# Engineering a nanobody against a thiamine pyrophosphate enzyme domain

The starting design is a 114-residue nanobody that sits mainly against two helices of its target, a thiamine pyrophosphate enzyme TPP-binding domain-containing protein. All structures here are computed, and every effect on binding is an estimate that no experiment has tested.

Target sequence: MSQLTLSEIALELLRRHPDAVIVSTCGFTSRELFNAADRPENFYLVGSMGMAAPIALGIALARPGRTVIALDGDGSLLMNLNVLPLLAAAGADLLHVVADNGMHESTGGQRTVQQADFTALARAAGYPHTVLVTDADELRAARLGPGLTLLHVLTGPRTAGAGRRVTHTPQELVSRVRTALAAPAPTTPTTPAAPARGTVLAGAAA

Starting nanobody sequence: QVQLVESGGGLVQVGGSLRLSCVVSGSIENLALTGWYRQAPGKRREMVADIFDSGSAFYAGSVKGRFTISRDNAKKTSYLQMNNVKPEDTGVYYCRLLRAGDYWGQGTQVTVSS

The two are predicted to dock like this:
């Protein structure tokens, strides 16, 4: 059974919610998201571990109806566990993802002393929904909302030196997200609107 | 910049087989997540199959065991092999590529006749 990659997590989330705003923690998490699916709606944090969830919370409160994803690593969430009761108390409607590359013991194994039980922590903090995912089939089948959800995903080890570093400046990142957030909210949140650019009216004409 | 062109659609008899192709052109390094969707008249577009660059493939329940998605990374091409087709498989089939952007082809008609 092949281990999930952050690329697969990002692509599955975007398959479900192509208009999602993703706030990703600094370091390899943002680097991997950038290489997998860079888009104006991605906000890559620089140097601020533990801030992905609070920033995503602010966006979710400011843009109700918009799908908002906080993308954390296990290390970044451990650095700021108090975000869990903060998000729970706010009643945020957002998806809080923990991409947990764990120690080498994560293959086939469950929670070791080196892996925090993030679903238990989130439940104790008041999250109404928590999901643990260990492979691609479980990710595809997972129910990820509505309402505040912690998605704990076990991933394989990161490849050292893989992919390009984020090339956008902090100013560009803020500008891109502000522009993306100024757009009207999507009209049909339950299924993706067929992307208009590749769909021709004559496509029905076959 | 990135274009997806479907081909291989047409008329096929119930129980028959058909192979759809989607060629990706333009400035793109890999195929990341490629998929096939379909839309029957009066219905919403639905996922048929998709495949990650890892090789993990997923199918709608209605086609599982009959359809197979595959890809040829060297040719930047995704394939949908449709076997034992049924009337409910009739519709416009769209290729989807998800990577740095969300790209869709223009669609190819598949019509299953009795």
């Amino acid at each position: 059974m092949s281990q999930l990659t952050l690329s697969e997590i990002a692509l599955e989330l975007l398959r479900r919610h192509p208009d999602a705003v993703i706030v990703s923690t600094c370091g390899f998490t943002s680097r991997e998201l950038f290489n997998a699916a860079d888009r104006p709606e991605n906000f890559y944090l620089v140097g601020s571990m533990g801030m992905a969830a609070p920033i995503a919370l602010g966006i979710a409160l400011a843009r109700p109806g918009r799908t908002v994803i906080a993308l954390d690593g296990d290390g970044s969430l451990l650095m700021n566990l108090n975000v869990l009761p903060l998000l729970a108390a706010a009643g945020a409607d957002l998806l809080h993802v923990v991409a947990d590359n764990g120690m080498h013991e994560s293959t086939g194994g469950q929670r070791t002393v080196q892996q925090a039980d993030f679903t238990a922590l989130a439940r104790a903090a008041g999250y109404p929904h928590t999901v643990l995912v260990t492979d691609a089939d479980e990710l595809r089948a997972a129910r990820l909302g509505p309402g505040l959800t912690l998605l704990h995903v076990l991933t394989g080890p990161r490849t050292a030196g893989a992919g390009r570093r984020v090339t956008h400046t902090p100013q560009e990142l803020v500008s891109r997200v502000r522009t993306a957030l100024a757009a009207p909210a999507p009209t049909t949140p339950t299924t993706p609107a067929a992307p208009a650019r590749g769909t021709v009216l004559a496509g029905a004409a076959a | 910049q990135v274009q997806l062109v479907e081909s291989g659609g047409g008329l096929v008899q119930v129980g028959g087989s058909l192979r759809l192709s989607c060629v990706v052109s333009g400035s793109i390094e890999n195929l990341a997540l490629t998929g096939w969707y379909r839309q029957a008249p009066g219905k919403r577009r639905e996922m048929v199959a998709d495949i990650f660059d890892s090789g993990s493939a997923f199918y709608a329940g209605s086609v599982k065991g009959r359809f197979t998605i595959s890809r040829d990374n060297a040719k930047k091409t995704s394939y949908l092999q449709m076997n034992n087709v049924k009337p409910e498989d009739t519709g416009v089939y769209y290729c989807r590529l998800l990577r740095a952007g969300d790209y869709w082809g223009q669609g190819t008609q598949v019509t299953v006749s009795s």

Residues are numbered sequentially along each chain, without an antibody numbering scheme, and all mutations are in the nanobody. Along one target helix, CDR1 residue Leu33 rests on Leu11 and Arg15, while CDR3 residues Arg96 and Leu98 also meet Arg15. From CDR2, Phe52 and Ser54 contact the same helix, and Asp50 and Phe58 reach a second one, which carries the target's Arg140.

1. L98Y replaces a CDR3 leucine that lies against the target's Leu14 and Arg15. The mutant is predicted to underperform the starting design by a wide margin, and no reliable binding pose emerges. A rigid phenol ring is probably too bulky for the space that leucine fills on the helix.

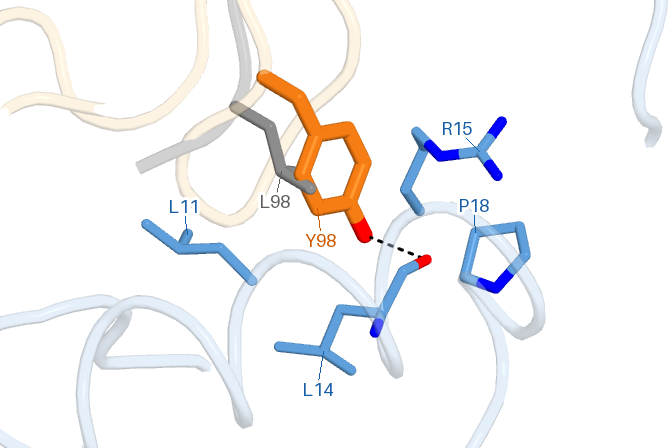
L98Y is shown near the target's Leu11, Leu14, Arg15 and Pro18, with the old side chain gray, the new one orange and target residues blue, as in every close-up. Dashes in these pictures mark polar contacts in a single prediction; the discussion ignores those that don't recur across predictions.

2. D50Q+F52M+S54D+F58A remodels CDR2. On the target, Asp50 forms a salt bridge with Arg140, Phe52 covers Glu8 and Leu11, Ser54 hydrogen-bonds to Glu8, and Phe58 covers Ala136, Asp137 and Arg140. This mutant should bind far less avidly than the starting design. The model cannot place it with confidence. Losing a charge pair, removing aromatic surface and putting an acid beside Glu8 could each contribute.

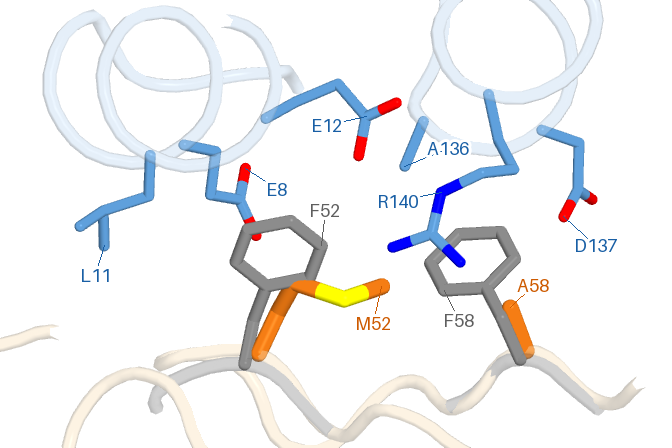
F52M and F58A are laid onto the earlier pose beside the target's Glu8, Leu11, Ala136 and Arg140.

3. S56K+F58Y+R96Y+A100Y spans CDR2 and CDR3. Ser56 grazes the target's Ser2, Glu8 and Ala136, Phe58 lies on the Arg140 helix, Arg96 meets Arg15, and Ala100 brushes Ala36 through Arg39. With these mutations, the predicted interaction is weakened. In a shifted pose, Lys56 gains a salt bridge to the target's Glu8 and hydrogen bonds to Ser2 and the Gln3 backbone, but Tyr58 keeps only Arg140. Lost packing may outweigh the gains, although no single mutation can be blamed.

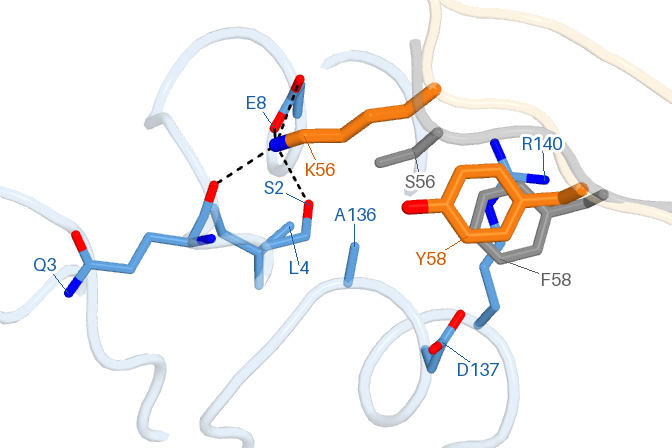
S56K and F58Y are shown with the target's Ser2, Gln3, Glu8, Ala136, Asp137 and Arg140.

4. F58L changes only the CDR2 ring that covers the target's Ala136, Asp137 and Arg140. It is predicted to fall far short of the starting design, yielding no dependable pose. Hydrophobicity alone seems insufficient here: leucine lacks the broad, flat face that phenylalanine can lay against an arginine.

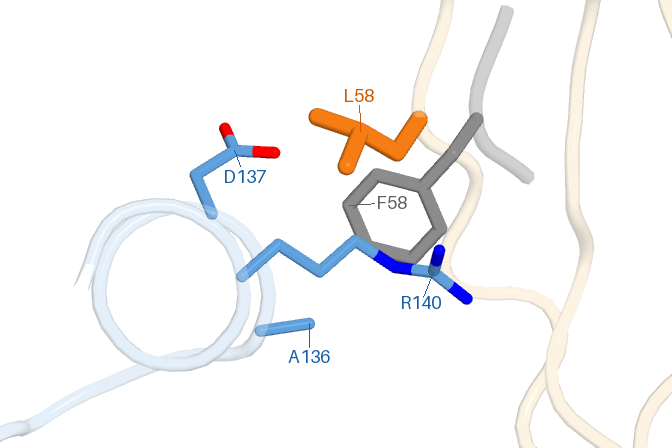
F58L is shown beside the target's Ala136, Asp137 and Arg140.

5. L98I substitutes an isomer for the CDR3 leucine on the target's Leu14 and Arg15. The mutant should bind more avidly than the starting design, and it becomes the best design so far. Ile98 touches the same residues, but the pose shifts and the nanobody's Asp102 now reaches the target's Pro18. Branching closer to the backbone may seat the loop better without adding bulk.

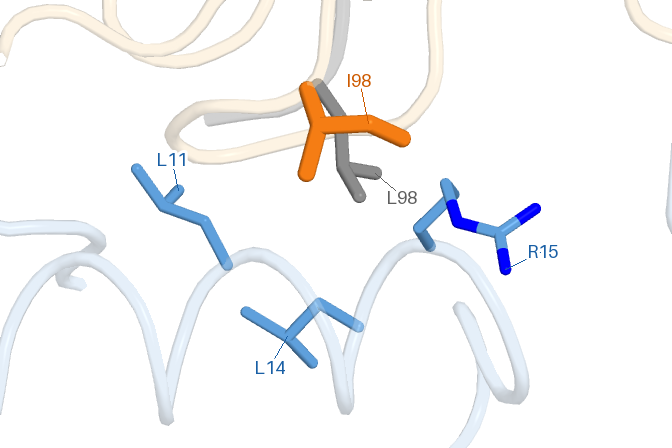
L98I is shown near the target's Leu11, Leu14 and Arg15, with the old binder laid onto the new pose.

6. S56R lengthens a CDR2 serine that now only skims the target's Glu8. The modeled interaction is reinforced, and S56R is carried forward with L98I. As the pose adjusts, Arg56 forms a salt bridge with the target's Glu8, hydrogen-bonds to the Gln3 backbone and lies against Ala136. A long, positive side chain apparently reaches partners that serine cannot. Lys56 made similar contacts in mutant 3, where the accompanying mutations may have masked a benefit.

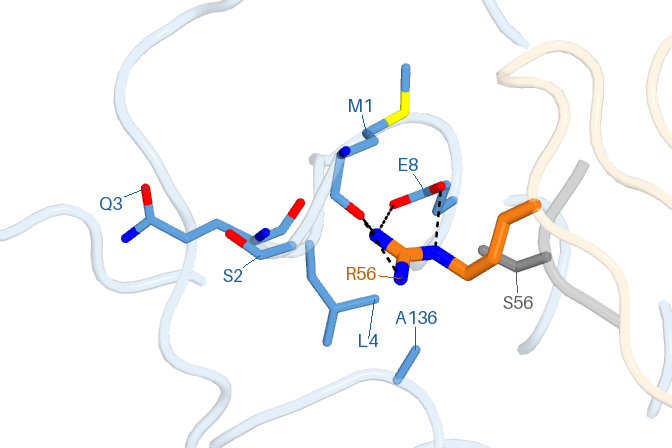
S56R is shown with the target's Ser2, Gln3, Glu8 and Ala136.

7. S54T adds a methyl group to the CDR2 serine that hydrogen-bonds to the target's Glu8. The mutant is predicted to roughly match the best design so far and is not kept. Thr54 preserves the bond and adds some packing against Glu8, suggesting that the shared hydroxyl matters more than the methyl.

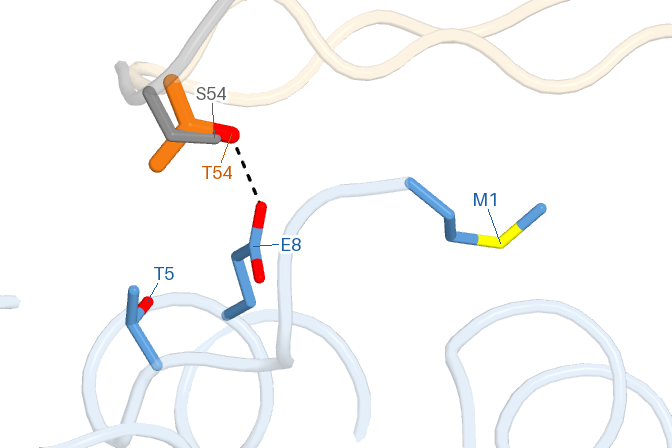
S54T is shown near the target's Met1, Thr5 and Glu8.

8. D50Q+R56L+R96D+R99W replaces charged residues in CDR2 and CDR3. Asp50 pairs with the target's Arg140 and Arg56 with Glu8. Arg96 hydrogen-bonds to the backbone of Arg15, despite their like charges, and Arg99 skims Ala36 through Asp38. This mutant should bind much less avidly than the best design so far. No credible pose is found. The loss of the salt bridges is a plausible cause, but the individual effects cannot be separated.

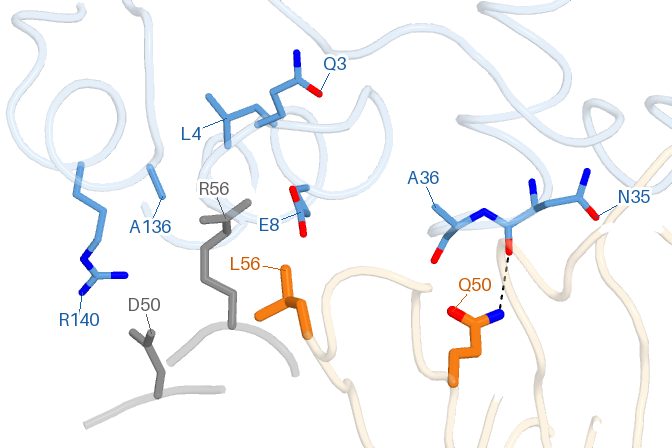
R56L and D50Q are shown with the target's Gln3, Glu8, Ala136 and Arg140.

9. D53N neutralizes a CDR2 aspartate in marginal contact with the target's Ser7 and Leu11. The predicted interaction is essentially undisturbed, and the mutation is set aside. The pose shifts and Asn53 finds no lasting partner, so the charge at this position appears to matter little.

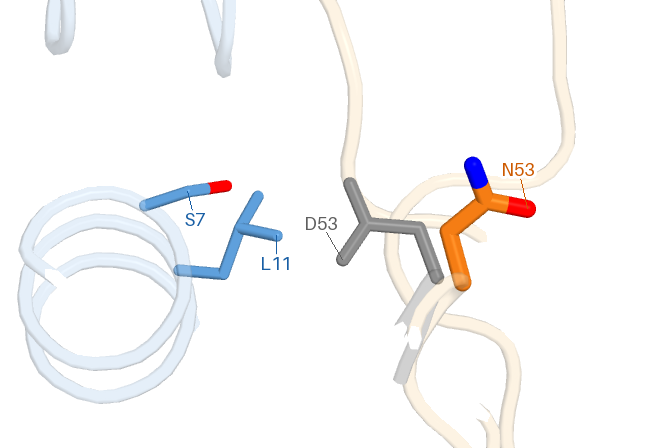
D53N is shown beside the target's Ser7 and Leu11.

10. L33Y+D50Y+D53E+R96L alters every CDR. Leu33 rests on the target's Leu11 and Arg15, Asp50 pairs with Arg140, Asp53 lies near Ser7 and Leu11, and Arg96 bonds to the Arg15 backbone. The mutant is predicted to underperform the best design so far severely, and its placement is uncertain. The tyrosines may crowd the interface, while the new residues at 50 and 96 cannot reproduce the old salt bridge and hydrogen bond.

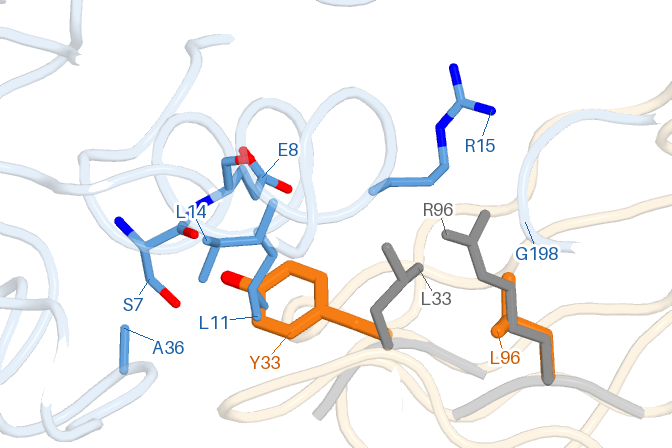
L33Y and R96L are laid onto the earlier pose near the target's Leu11, Leu14 and Arg15.

11. F52Y adds a hydroxyl to the CDR2 ring lying on the target's Glu8 and Leu11. This mutant should bind about as well as the best design so far, which stays unchanged. In a shifted pose, Tyr52 keeps that packing and hydrogen-bonds to the target's Glu12 and Arg140. The new bonds may only repay the cost of stripping water from these polar groups.

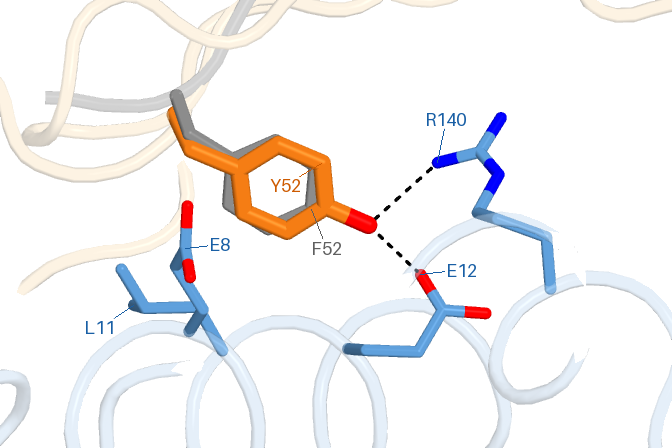
F52Y is shown with the target's Glu8, Leu11, Glu12 and Arg140.

12. A32L+D50E+F58Y+I98V changes side-chain sizes across the interface. Ala32 in CDR1 touches the target's Leu11, Asp50 pairs with Arg140, Phe58 covers Ala136 and Arg140, and Ile98 meets Arg15. Together, these mutations are predicted to undermine the interaction badly. Yet in the shifted pose Leu32 reaches the target's Ala36, Glu50 bridges Arg15 and Arg140, Tyr58 bonds to the Ala136 backbone, and Val98 touches Leu14 and Arg15. These contacts do not explain the result, a reminder that more contacts need not mean a better fit.

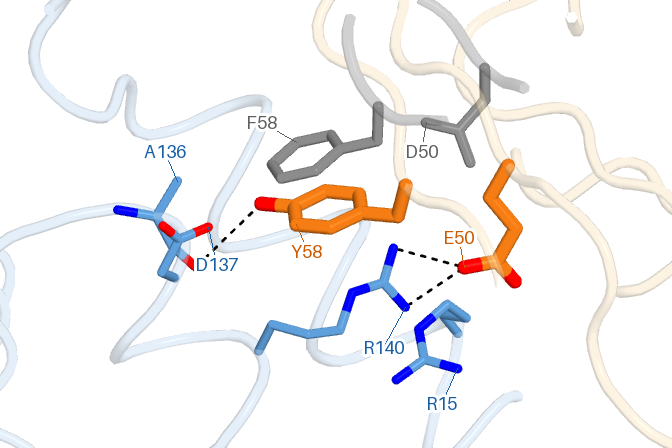
F58Y and D50E are shown with the target's Arg15, Ala136, Asp137 and Arg140.

13. D50L puts a hydrophobic side chain in place of the CDR2 aspartate paired with the target's Arg140. The mutant is predicted to fall well below the best design so far. The nanobody adopts a different pose, with Leu50 against the target's Thr134. This suggests that the salt bridge helps fix the orientation of the whole binder.

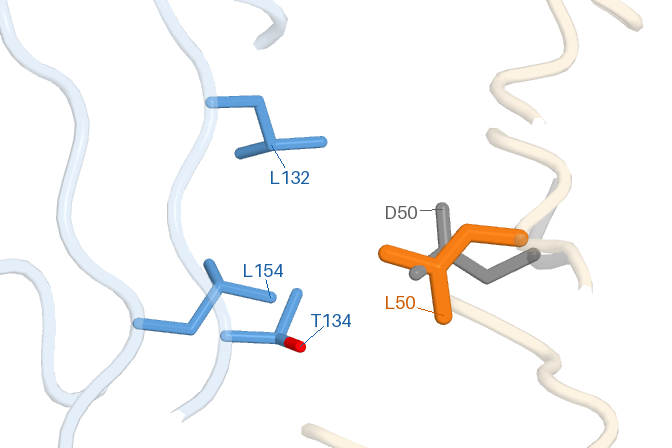
D50L is shown near the target's Leu132, Thr134 and Leu154, with the old binder laid onto the new pose.

14. D50Q exchanges the same partner of the target's Arg140 for a neutral but polar residue. This mutant should bind far less avidly than the best design so far, and it has no trustworthy pose. An amide can hydrogen-bond but cannot balance arginine's charge, and glutamine is also longer than aspartate. This mutation could by itself account for the poor predictions for mutants 2 and 8.

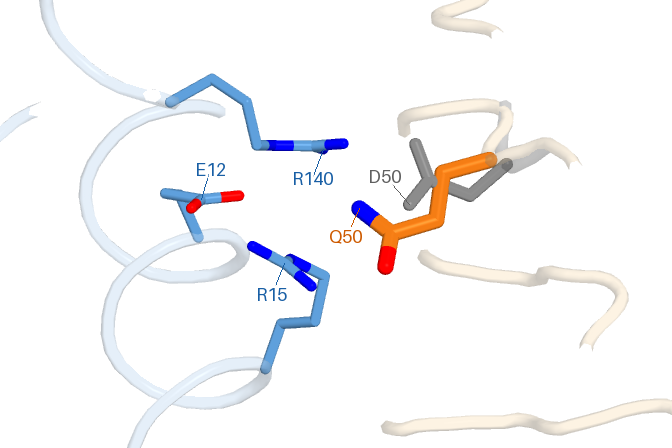
D50Q is laid onto the earlier pose beside the target's Glu12, Arg15 and Arg140.

15. F52Y+D53N+S54T+R99A combines earlier CDR2 mutations with a truncation in CDR3. Phe52 covers the target's Glu8 and Leu11, Asp53 grazes Ser7 and Leu11, Ser54 bonds to Glu8, and Arg99 skims Ala36 through Asp38. The modeled interaction is strengthened, and this mutant becomes the best design so far. Tyr52 hydrogen-bonds to the target's Glu12 and Arg140, Asn53 to Ser7, and Thr54 to Glu8, while Ala99 makes little contact. The pose shifts, and the nanobody's Glu29 gains a salt bridge to the target's Arg164. Each CDR2 mutation was about neutral alone, so the gain may come from their cooperation, from R99A, or from both.

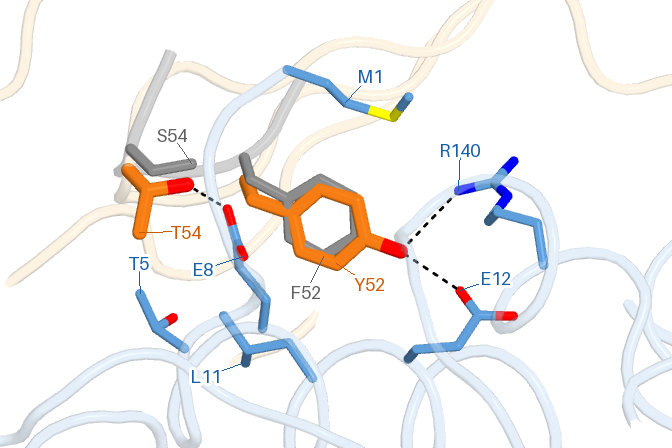
F52Y and S54T are shown with the target's Glu8, Leu11, Glu12 and Arg140.

16. R56P replaces the CDR2 arginine that pairs with the target's Glu8, lies against Ala136 and hydrogen-bonds to Ser2 and Gln3. The mutant is predicted to underperform the best design so far and is not kept. Pro56 only brushes Glu8, and in the shifted pose the nanobody's Tyr52 loses its packing on the target's Glu12. Proline lacks arginine's reach and charge, and may also constrain the loop.

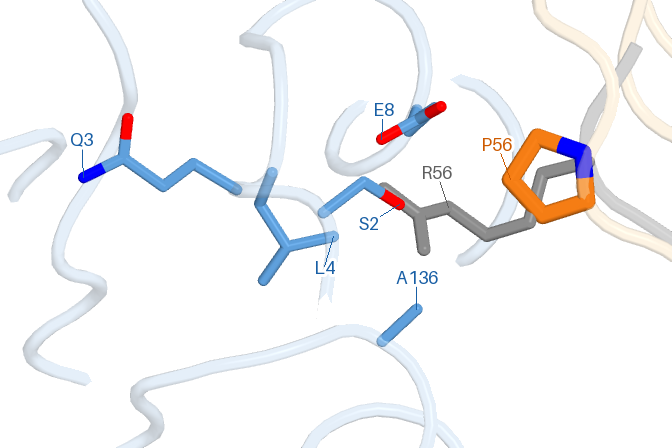
R56P is shown with the target's Ser2, Gln3, Glu8 and Ala136.

The best design overall is mutant 15, which differs from the start by F52Y+D53N+S54T+S56R+L98I+R99A. Its interface is modeled with confidence, and it is predicted to bind far better than the starting nanobody.

Final nanobody sequence: QVQLVESGGGLVQVGGSLRLSCVVSGSIENLALTGWYRQAPGKRREMVADIYNTGRAFYAGSVKGRFTISRDNAKKTSYLQMNNVKPEDTGVYYCRLIAAGDYWGQGTQVTVSS

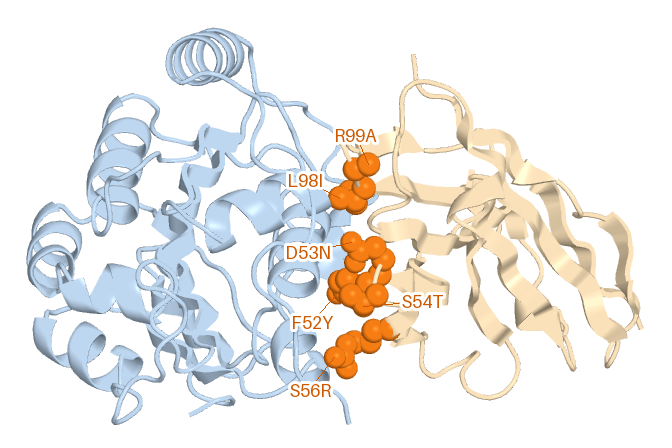
The whole final complex is shown with the target pale blue, the nanobody pale orange and the side chains that differ from the start as orange spheres.

The predictions favor a binder that grips both target helices. At the target's Arg140, they favor Asp50 for the salt bridge and Phe58 for flat aromatic packing. Around the target's Glu8, they favor a long, positive Arg56 that also reaches the N-terminal backbone, a small hydroxyl side chain at 54 and an aromatic ring at 52. Along the target's Leu11, Leu14 and Arg15, the best design uses compact aliphatic residues, with Ala32 and Leu33 retained and isoleucine preferred to leucine at 98. Tyr52, Asn53, Thr54 and Ala99 are favored as a set.

The predictions argue against neutral residues at 50, leucine at 58, proline at 56 and tyrosine at 98. Glu50, Tyr58 and replacements at 32, 33 and 96 appeared only in unfavorable combinations, so they call for caution, although their individual effects remain unknown.